# Mutating an antibody Fv against a zinc ribbon protein

The target was the C4-type zinc ribbon domain-containing protein from a Verrucomicrobiota bacterium.

Target sequence: MRQIMEKLLALQQLQLRSKALSPADEREVSKLREGVPAPVLGHFDRLIARGKKGVAHVRHGVCAECHIRASTGTLGTLAAGTDIQLCGNCGRYLYLPEDEAPFAKKPQEVPVPAPASKPGRRKKEKTVHAG

Starting heavy and light chains, each numbered sequentially: VH: QVQLVQSGAEVKKPGASVKVSCKASGYTFAEYLMSWVRQAPGQGLEWMGVINLLVATQYAQKLQGRVTMTTDTSTSTAYMELRSLRSDDTAVYYCARFSDLILDVWGQGTTVTVSS VL: DIQMTQSPSSLSASVGDRVTITCRASEDIGKDVSWYQQKPGKAPKLLIYAADKLQTGVPSRFSGSGSGTDFTLTISSLQPEDFATYYCQQEGARGTFGQGTKLEIK

Modelled complex:
């Protein structure tokens, strides 16, 4: 799903600029469009035709275009990469950059515990502190 | 001519489920999203959710877990199923084509009555 | 979630009057507002989109204005067929509606 959004971002960059696309750019547009399912393209194309961006970045849990916070469910789905999501407010496709995922990044691979600072760590501390 | 034609009125008991259909014609069904909106007697419009073939369905939070929206592109038909019905689910249910962030074409409505 | 608050909840007016209905969004939504007309027993009908753009086939006596949080629907000279309930909606996937304004014959 992330790959589809990246193709839409590339399309958006090409199609929102002035009309003069080079032949190479036109071939790239055609190639990118082949990689996007028609239902997804339909909504995207209509947003572009209204002069709006079709894809918005998510920054700190917020849609960068309309500035409204995305729901927790939407952010979870984006982080998991399992489905295409729309902004619940503005209806643009959402793209969550890997370096901007406030909840997906960096596993809280915490060695947890919190509790661990109790049992497992206690054992280590006990070994060390025994002195 | 773009049209949305919905299934007929339904009478249900509390705890039952209802599935409303919305048949589209006059446009390429797979290229548009479909929204569902309901209206209780004497009340305003309440957004229920939006669906597209490949985009994850979005539901109103209060309905999450009780509603399922699906489509069948071979018949150009959208469906909305509401489960565990309660008396306050009595309403007219509308499908509406989602285009350019607006609801530009509406179905005629389907009256669902939930009576105890 | 964005809340859309309409006022008034109802009003009475005479044919020929200038009528104004307002809608306030709880947050800045730019020009992303649409207006719908609904007559009893009928589906809503889109009148205005993008705050101020008239939908095809809608009479020019209808107009919209506003941006940010405050939006207005105006009927410049009320006609008999304009007695209905009017809704604003935040444009977008969620599409939050205002609670409606019922326009009645005085």
């Amino acid at each position: 799903m992330r790959q589809i959004m990246e193709k839409l971002l590339a399309l958006q960059q090409l199609q929102l600029r002035s009309k003069a696309l080079s032949p190479a750019d036109e071939r790239e547009v055609s190639k990118l469009r082949e990689g996007v399912p028609a239902p997804v393209l339909g909504h995207f194309d209509r947003l572009i035709a209204r002069g709006k961006k079709g894809v918005a970045h998510v920054r700190h849990g917020v849609c960068a275009e309309c500035h409204i916070r995305a729901s927790t469910g939407t952010l979870g789905t984006l982080a998991a990469g399992t489905d295409i999501q729309l902004c619940g407010n503005c209806g643009r496709y959402l793209y969550l950059p890997e370096d901007e995922a406030p909840f997906a990044k960096k596993p809280q691979e915490v060695p947890v515990p919190a509790p661990a600072s109790k049992p497992g760590r206690r054992k280590k501390e006990k070994t060390v502190h025994a002195g | 001519q773009v049209q949305l034609v919905q299934s007929g009125a339904e009478v249900k008991k509390p705890g039952a489920s209802v599935k409303v259909s919305c048949k589209a014609s006059g446009y390429t069904f797979a290229e548009y999203l479909m929204s569902w909106v309901r209206q209780a007697p004497g009340q305003g419009l309440e957004w229920m959710g939006v669906i597209n073939l490949l985009v994850a369905t979005q539901y109103a939070q209060k309905l999450q877990g009780r509603v399922t929206m699906t489509t069948d592109t071979s018949t150009s038909t959208a469906y909305m199923e509401l489960r565990s019905l309660r008396s306050d689910d009595t309403a007219v249910y509308y499908c509406a084509r989602f285009s350019d962030l607006i609801l530009d074409v509406w179905g005629q409505g389907t009256t669902v009555t939930v009576s105890s | 979630d964005i809340q859309m608050t309409q006022s008034p909840s109802s009003l009475s007016a005479s044919v020929g009057d200038r009528v104004t209905i307002t809608c306030r969004a709880s947050e800045d939504i730019g020009k992303d507002v649409s207006w719908y007309q609904q007559k009893p027993g009928k589906a809503p009908k889109l009148l205005i989109y993008a705050a101020d753009k008239l939908q095809t086939g809608v009479p020019s006596r209808f107009s919209g204005s506003g941006s940010g949080t405050d939006f207005t629907l105006t009927i410049s000279s009320l006609q008999p067929e304009d007695f209905a309930t009017y809704y604003c909606q935040q444009e977008g996937a969620r599409g939050t509606f205002g609670q409606g304004t019922k326009l009645e014959i005085k």

All structures and binding effects were computed, not measured.

## 1. Light K31→N

Light K31, in CDR-L1, had no lasting contact with the target. Applied to the starting design, K31→N was predicted to be roughly neutral for binding. The asparagine hydrogen-bonded to target K52, but heavy-chain packing against target D83, I84 and L86 was lost. Gains and losses may have cancelled, and the starting design remained the current lead.

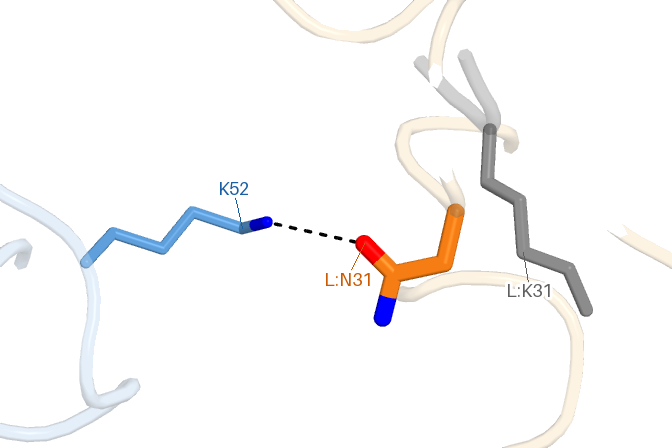
Light K31→N beside target K52, with the old side chain gray, the new one orange and the target blue. The close-ups each come from a single predicted structure, whose polar contacts are dashed; the description keeps to bonds found in a majority of the models.

## 2. Heavy A56→R + light G92→R

Heavy A56, in CDR-H2, rested against target D83 and shared a backbone hydrogen bond with target I84, while light G92, in CDR-L3, grazed target N89 and C90. When introduced together, the mutations severely impaired predicted binding and were dropped. No reliable pose emerged. Arginine may have been too bulky at either site, but their effects could not be separated.

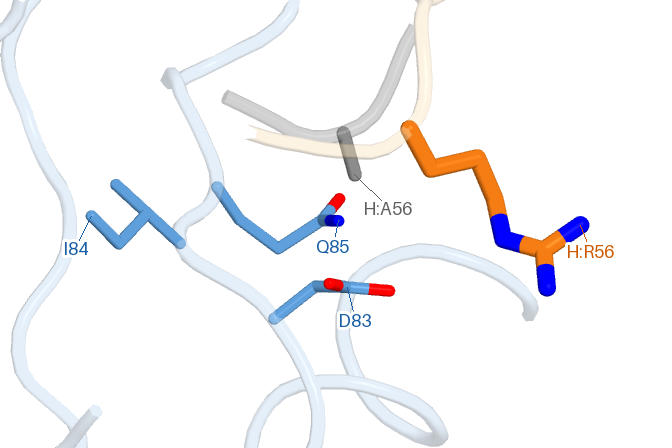
Heavy A56→R, overlaid on the earlier pose, with target D83, I84 and Q85.

## 3. Light D32→G

Light D32, in CDR-L1, formed a salt bridge with target K52. The predicted effect of D32→G was much weaker binding, so the aspartate stayed. The variant could not be placed on the target with confidence. Glycine has no side chain to pair with lysine, which suggested that the charge pair was an anchor.

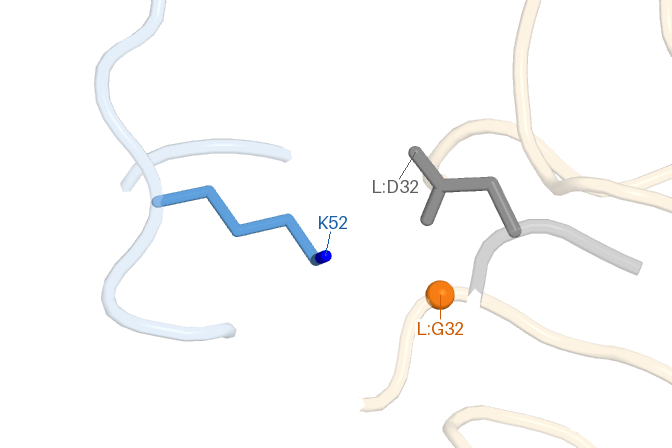
Light D32→G with target K52.

## 4. Heavy Y32→L + light A93→D

Heavy Y32, in CDR-H1, lay against target R46, and light A93, in CDR-L3, against target G88. The doubly mutated binder was predicted to grip far less tightly and was discarded. Its pose was uncertain. Losing an aromatic face beside arginine, or pressing a charge against the target's loop, could each have been responsible.

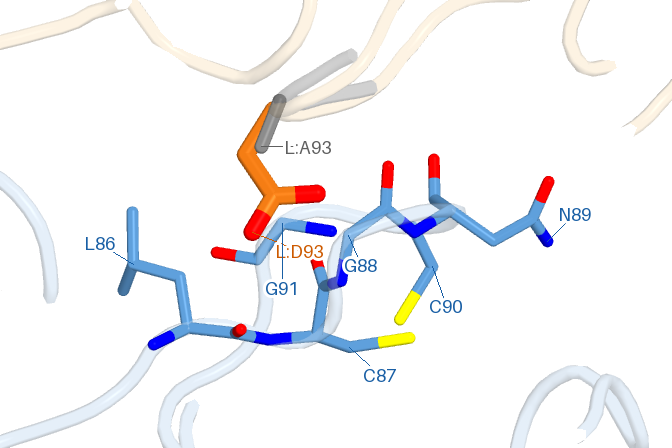
Light A93→D, overlaid on the earlier pose, with target L86 through G91.

## 5. Light Q90→Y

Light Q90, in CDR-L3, hydrogen-bonded to target N89. Given Q90→Y, binding was expected to be essentially unaltered, and the current lead stood. Tyrosine only brushed target N89 and C90, but the pose shifted, giving heavy D100 a salt bridge with target R50 and light A93 a backbone hydrogen bond with target N89. These may have offset the lost bond.

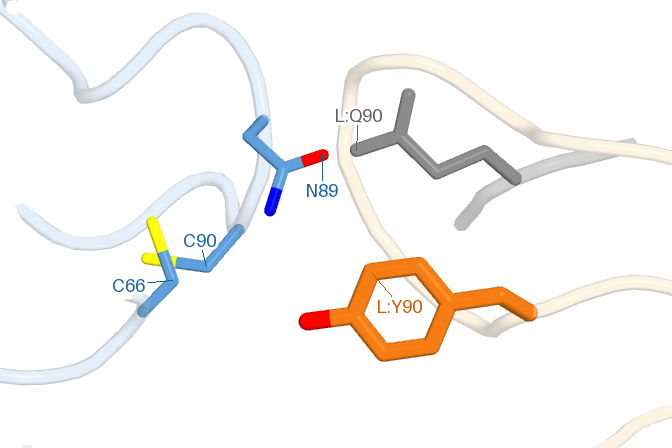
Light Q90→Y with target C66, N89 and C90.

## 6. Heavy Q58→I

Heavy Q58, in CDR-H2, leaned on target L86 and hydrogen-bonded to its backbone. Applied to this binder, Q58→I was predicted to be beneficial, and the variant became the current lead.

Isoleucine nestled against target L86 and G88. The pose shifted, heavy A56 left target D83, and light A93 and R94 gained backbone hydrogen bonds with target N89. A compact hydrophobic side chain probably suited the leucine surface and let CDR-L3 settle against the same loop.

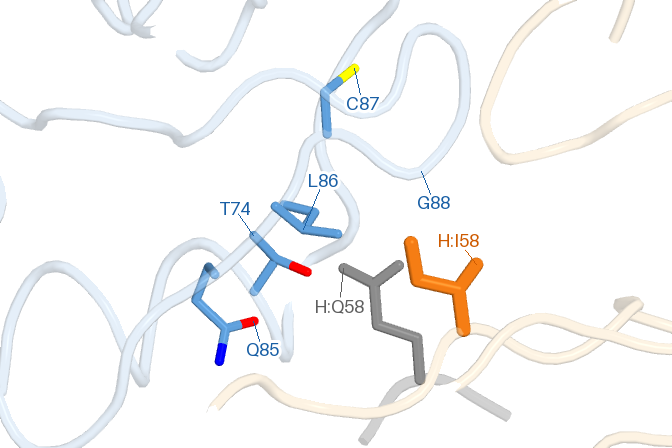
Heavy Q58→I with target T74 and Q85 through G88.

## 7. Heavy E31→Q + heavy I58→W

The backbone of heavy E31, in CDR-H1, hydrogen-bonded to target R46, while heavy I58 touched target L86 and G88. When introduced into the current lead, the pair greatly impaired modelled binding and was rejected. There was no dependable pose to inspect. Tryptophan might have crowded the target's loop, although losing the negative charge near target R46 could also have mattered.

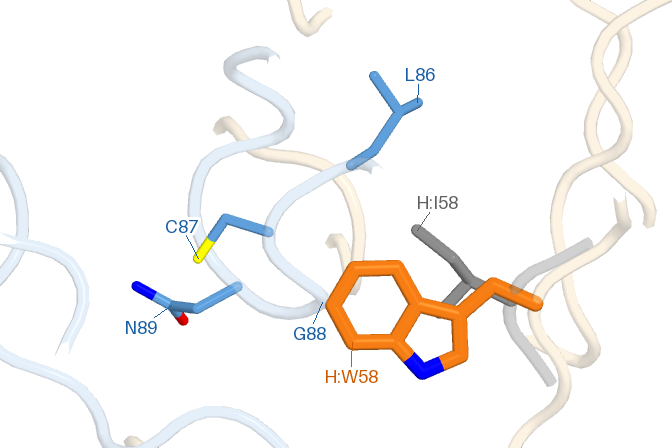
Heavy I58→W, overlaid on the earlier pose, with target L86 through N89.

## 8. Light E27→I

Light E27, in CDR-L1, made only glancing contact with target I68. The computed effect of E27→I was neither stronger nor weaker binding, and it was not kept. The new isoleucine found no steady partner, so this position was probably too peripheral for added hydrophobicity to help.

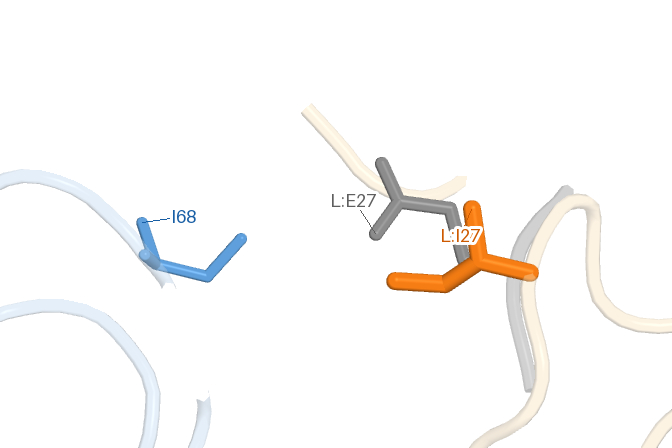
Light E27→I with target I68.

## 9. Heavy N52→L

Heavy N52, in CDR-H2, just reached target P39. The N52→L form was predicted to grip about as tightly as the current lead, which was retained. Leucine packed against target Y93, and light A93 gained a backbone hydrogen bond with target C90. However, heavy L54 left target P39 and V40, and heavy A56 exchanged its bond to target I84 for contact with L86. The trade appeared to be even.

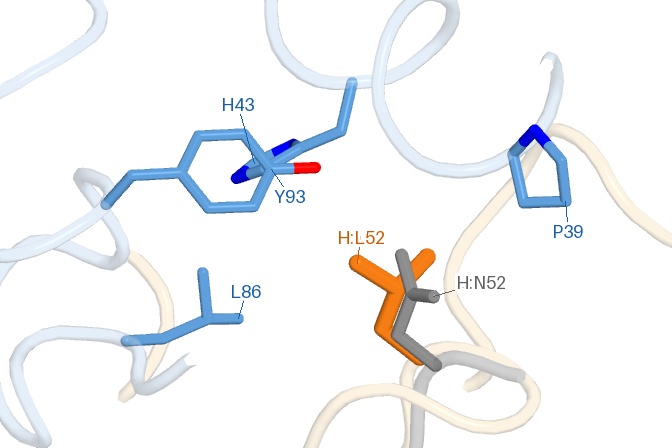
Heavy N52→L with target P39, H43, L86 and Y93.

## 10. Heavy A30→T + heavy L54→G

Heavy A30, in CDR-H1, skimmed target P39, while heavy L54, in CDR-H2, covered target P37, P39 and V40. Given both mutations, binding was expected to diminish, and neither was carried forward.

Threonine still only skimmed target P39, and glycine left the hydrophobic patch, merely grazing target D83. Heavy V55 lost its contact with target L86 and heavy A56 its bond to target I84, although heavy N52 gained a hydrogen bond to target Y93. Removing leucine seemed the likelier cause, but it was not tested alone.

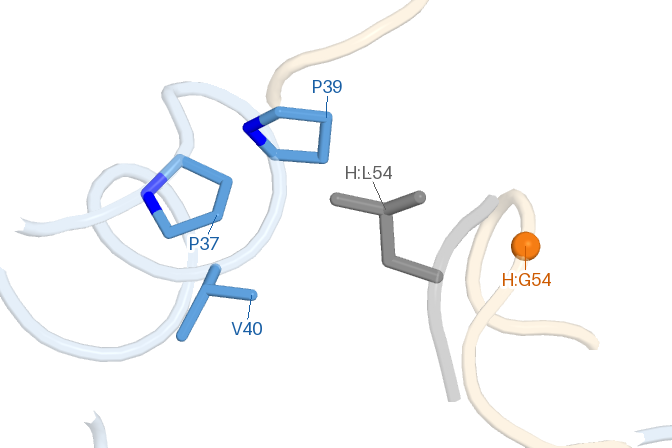
Heavy L54→G with target P37, P39 and V40.

## 11. Heavy D100→S

Heavy D100, in CDR-H3, sat against target R46 and hydrogen-bonded through its backbone to target R50. Applied here, D100→S was predicted to benefit binding, and it joined heavy Q58→I in the current lead.

Serine kept the backbone bond and packed against target R50 instead of R46. An acid might seem ideal beside arginines, but this aspartate had formed no salt bridge in the preceding lead. A small neutral residue may have fitted there at a lower cost in shedding water.

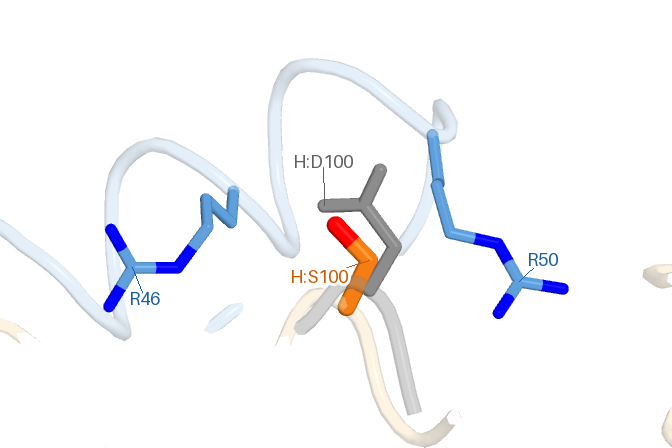
Heavy D100→S with target R46 and R50.

## 12. Light D32→P

Light D32 still paired with target K52. When introduced into this binder, D32→P sharply impaired predicted binding and was set aside. No trustworthy pose resulted. As with glycine, the missing charge was a plausible cause, and proline may also have distorted CDR-L1.

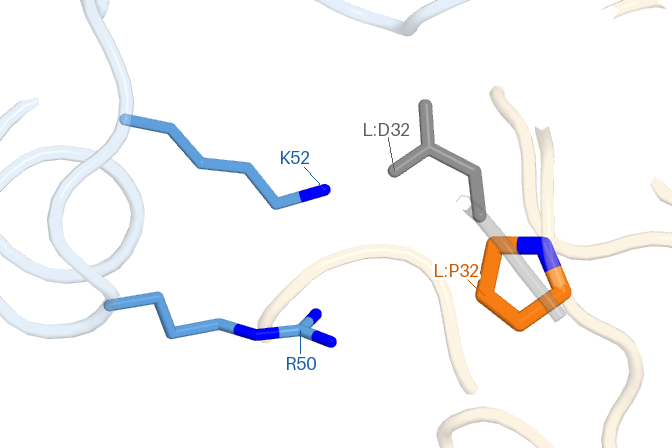
Light D32→P with target R50 and K52.

## 13. Light D32→M

Methionine next replaced light D32, the salt-bridge partner of target K52. The predicted effect was far weaker binding, so the current lead was unchanged. Methionine scarcely touched target K52 and C90, and heavy L101 lost its packing against that lysine, although heavy S100 gained a hydrogen bond to the backbone of target R46. Glycine, proline and methionine differ widely in shape, which pointed to the lost charge as their shared problem.

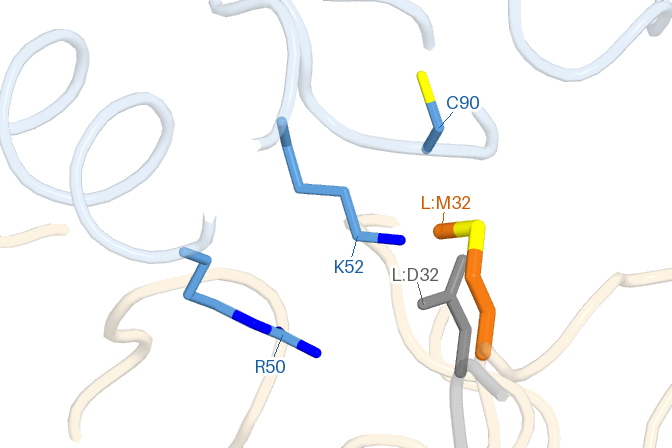
Light D32→M with target R50, K52 and C90.

## 14. Heavy I58→F

Heavy I58 rested on target L86 and G88. The I58→F form was predicted to hold the target less tightly, so isoleucine stayed. Phenylalanine touched the same residues, but heavy A56 lost its backbone bond with target I84. That loss had been tolerated in trial 9, so it was at most a partial explanation. The ring may have been too bulky, consistent with the tryptophan-containing variant.

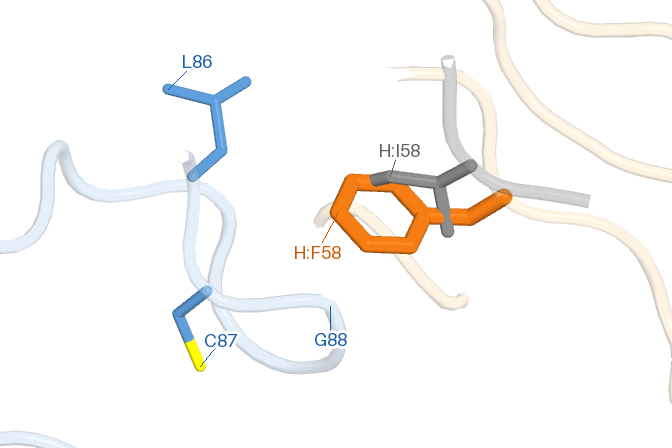
Heavy I58→F with target L86, C87 and G88.

## 15. Heavy A30→S + heavy N52→Q

Heavy A30 and N52 each made only faint contact with target P39. Given this pair, binding was expected to improve greatly, and the variant became the current lead.

Serine remained marginal, whereas glutamine hydrogen-bonded to target Y93 and the backbone of target P39. Heavy L53 also settled against that proline, while heavy L54 lost contact with target V40. Glutamine's extra methylene probably let its amide bridge the two sites, though neither mutation was tested alone.

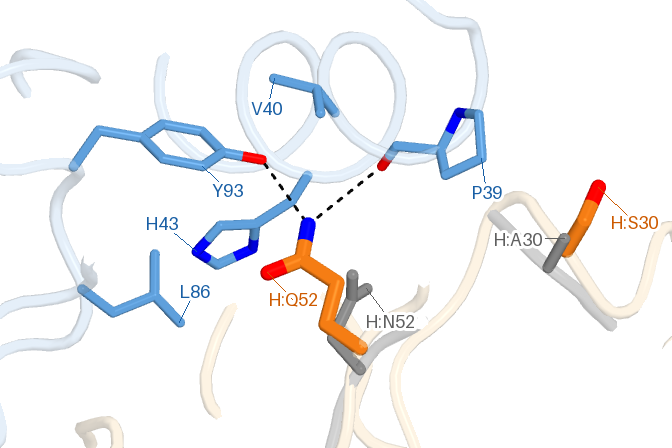
Heavy A30→S + heavy N52→Q with target P39, V40, H43, L86 and Y93.

## What the target wants from a binder

The best design carried heavy A30→S + N52→Q + Q58→I + D100→S, with the light chain unchanged. Its interface was modelled with confidence, and its predicted binding was far better than at the start.

Final sequences: VH: QVQLVQSGAEVKKPGASVKVSCKASGYTFSEYLMSWVRQAPGQGLEWMGVIQLLVATIYAQKLQGRVTMTTDTSTSTAYMELRSLRSDDTAVYYCARFSSLILDVWGQGTTVTVSS VL: DIQMTQSPSSLSASVGDRVTITCRASEDIGKDVSWYQQKPGKAPKLLIYAADKLQTGVPSRFSGSGSGTDFTLTISSLQPEDFATYYCQQEGARGTFGQGTKLEIK

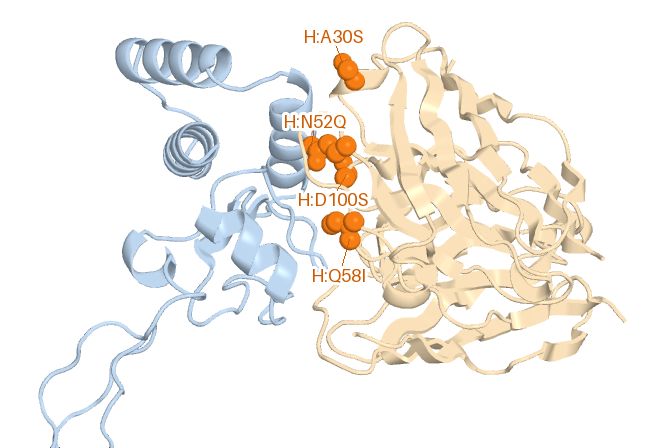
The final complex, with the target pale blue, the binder pale orange and the mutated side chains as orange spheres.

The predictions favored aspartate at light 32 opposite target K52, a compact aliphatic residue at heavy 58 against target L86, and a small neutral one at heavy 100 beside target R50. Less directly, paired mutations supported glutamine at heavy 52, bridging target P39 and Y93, and leucine at heavy 54 over target P37 and P39.

Around these, the modelled interface rested on heavy Y32 against target R46, heavy L33 and F98 against target H43, and heavy L101 against target L47 and K52. Backbone hydrogen bonds tied heavy A56 and light A93 and R94 to the target's I84–N89 loop.

The predictions argued against removing the acid at light 32 or placing an aromatic ring at heavy 58. More tentatively, they disfavored trimming heavy Y32 or L54, and putting large or charged side chains at heavy 56, light 92 or light 93.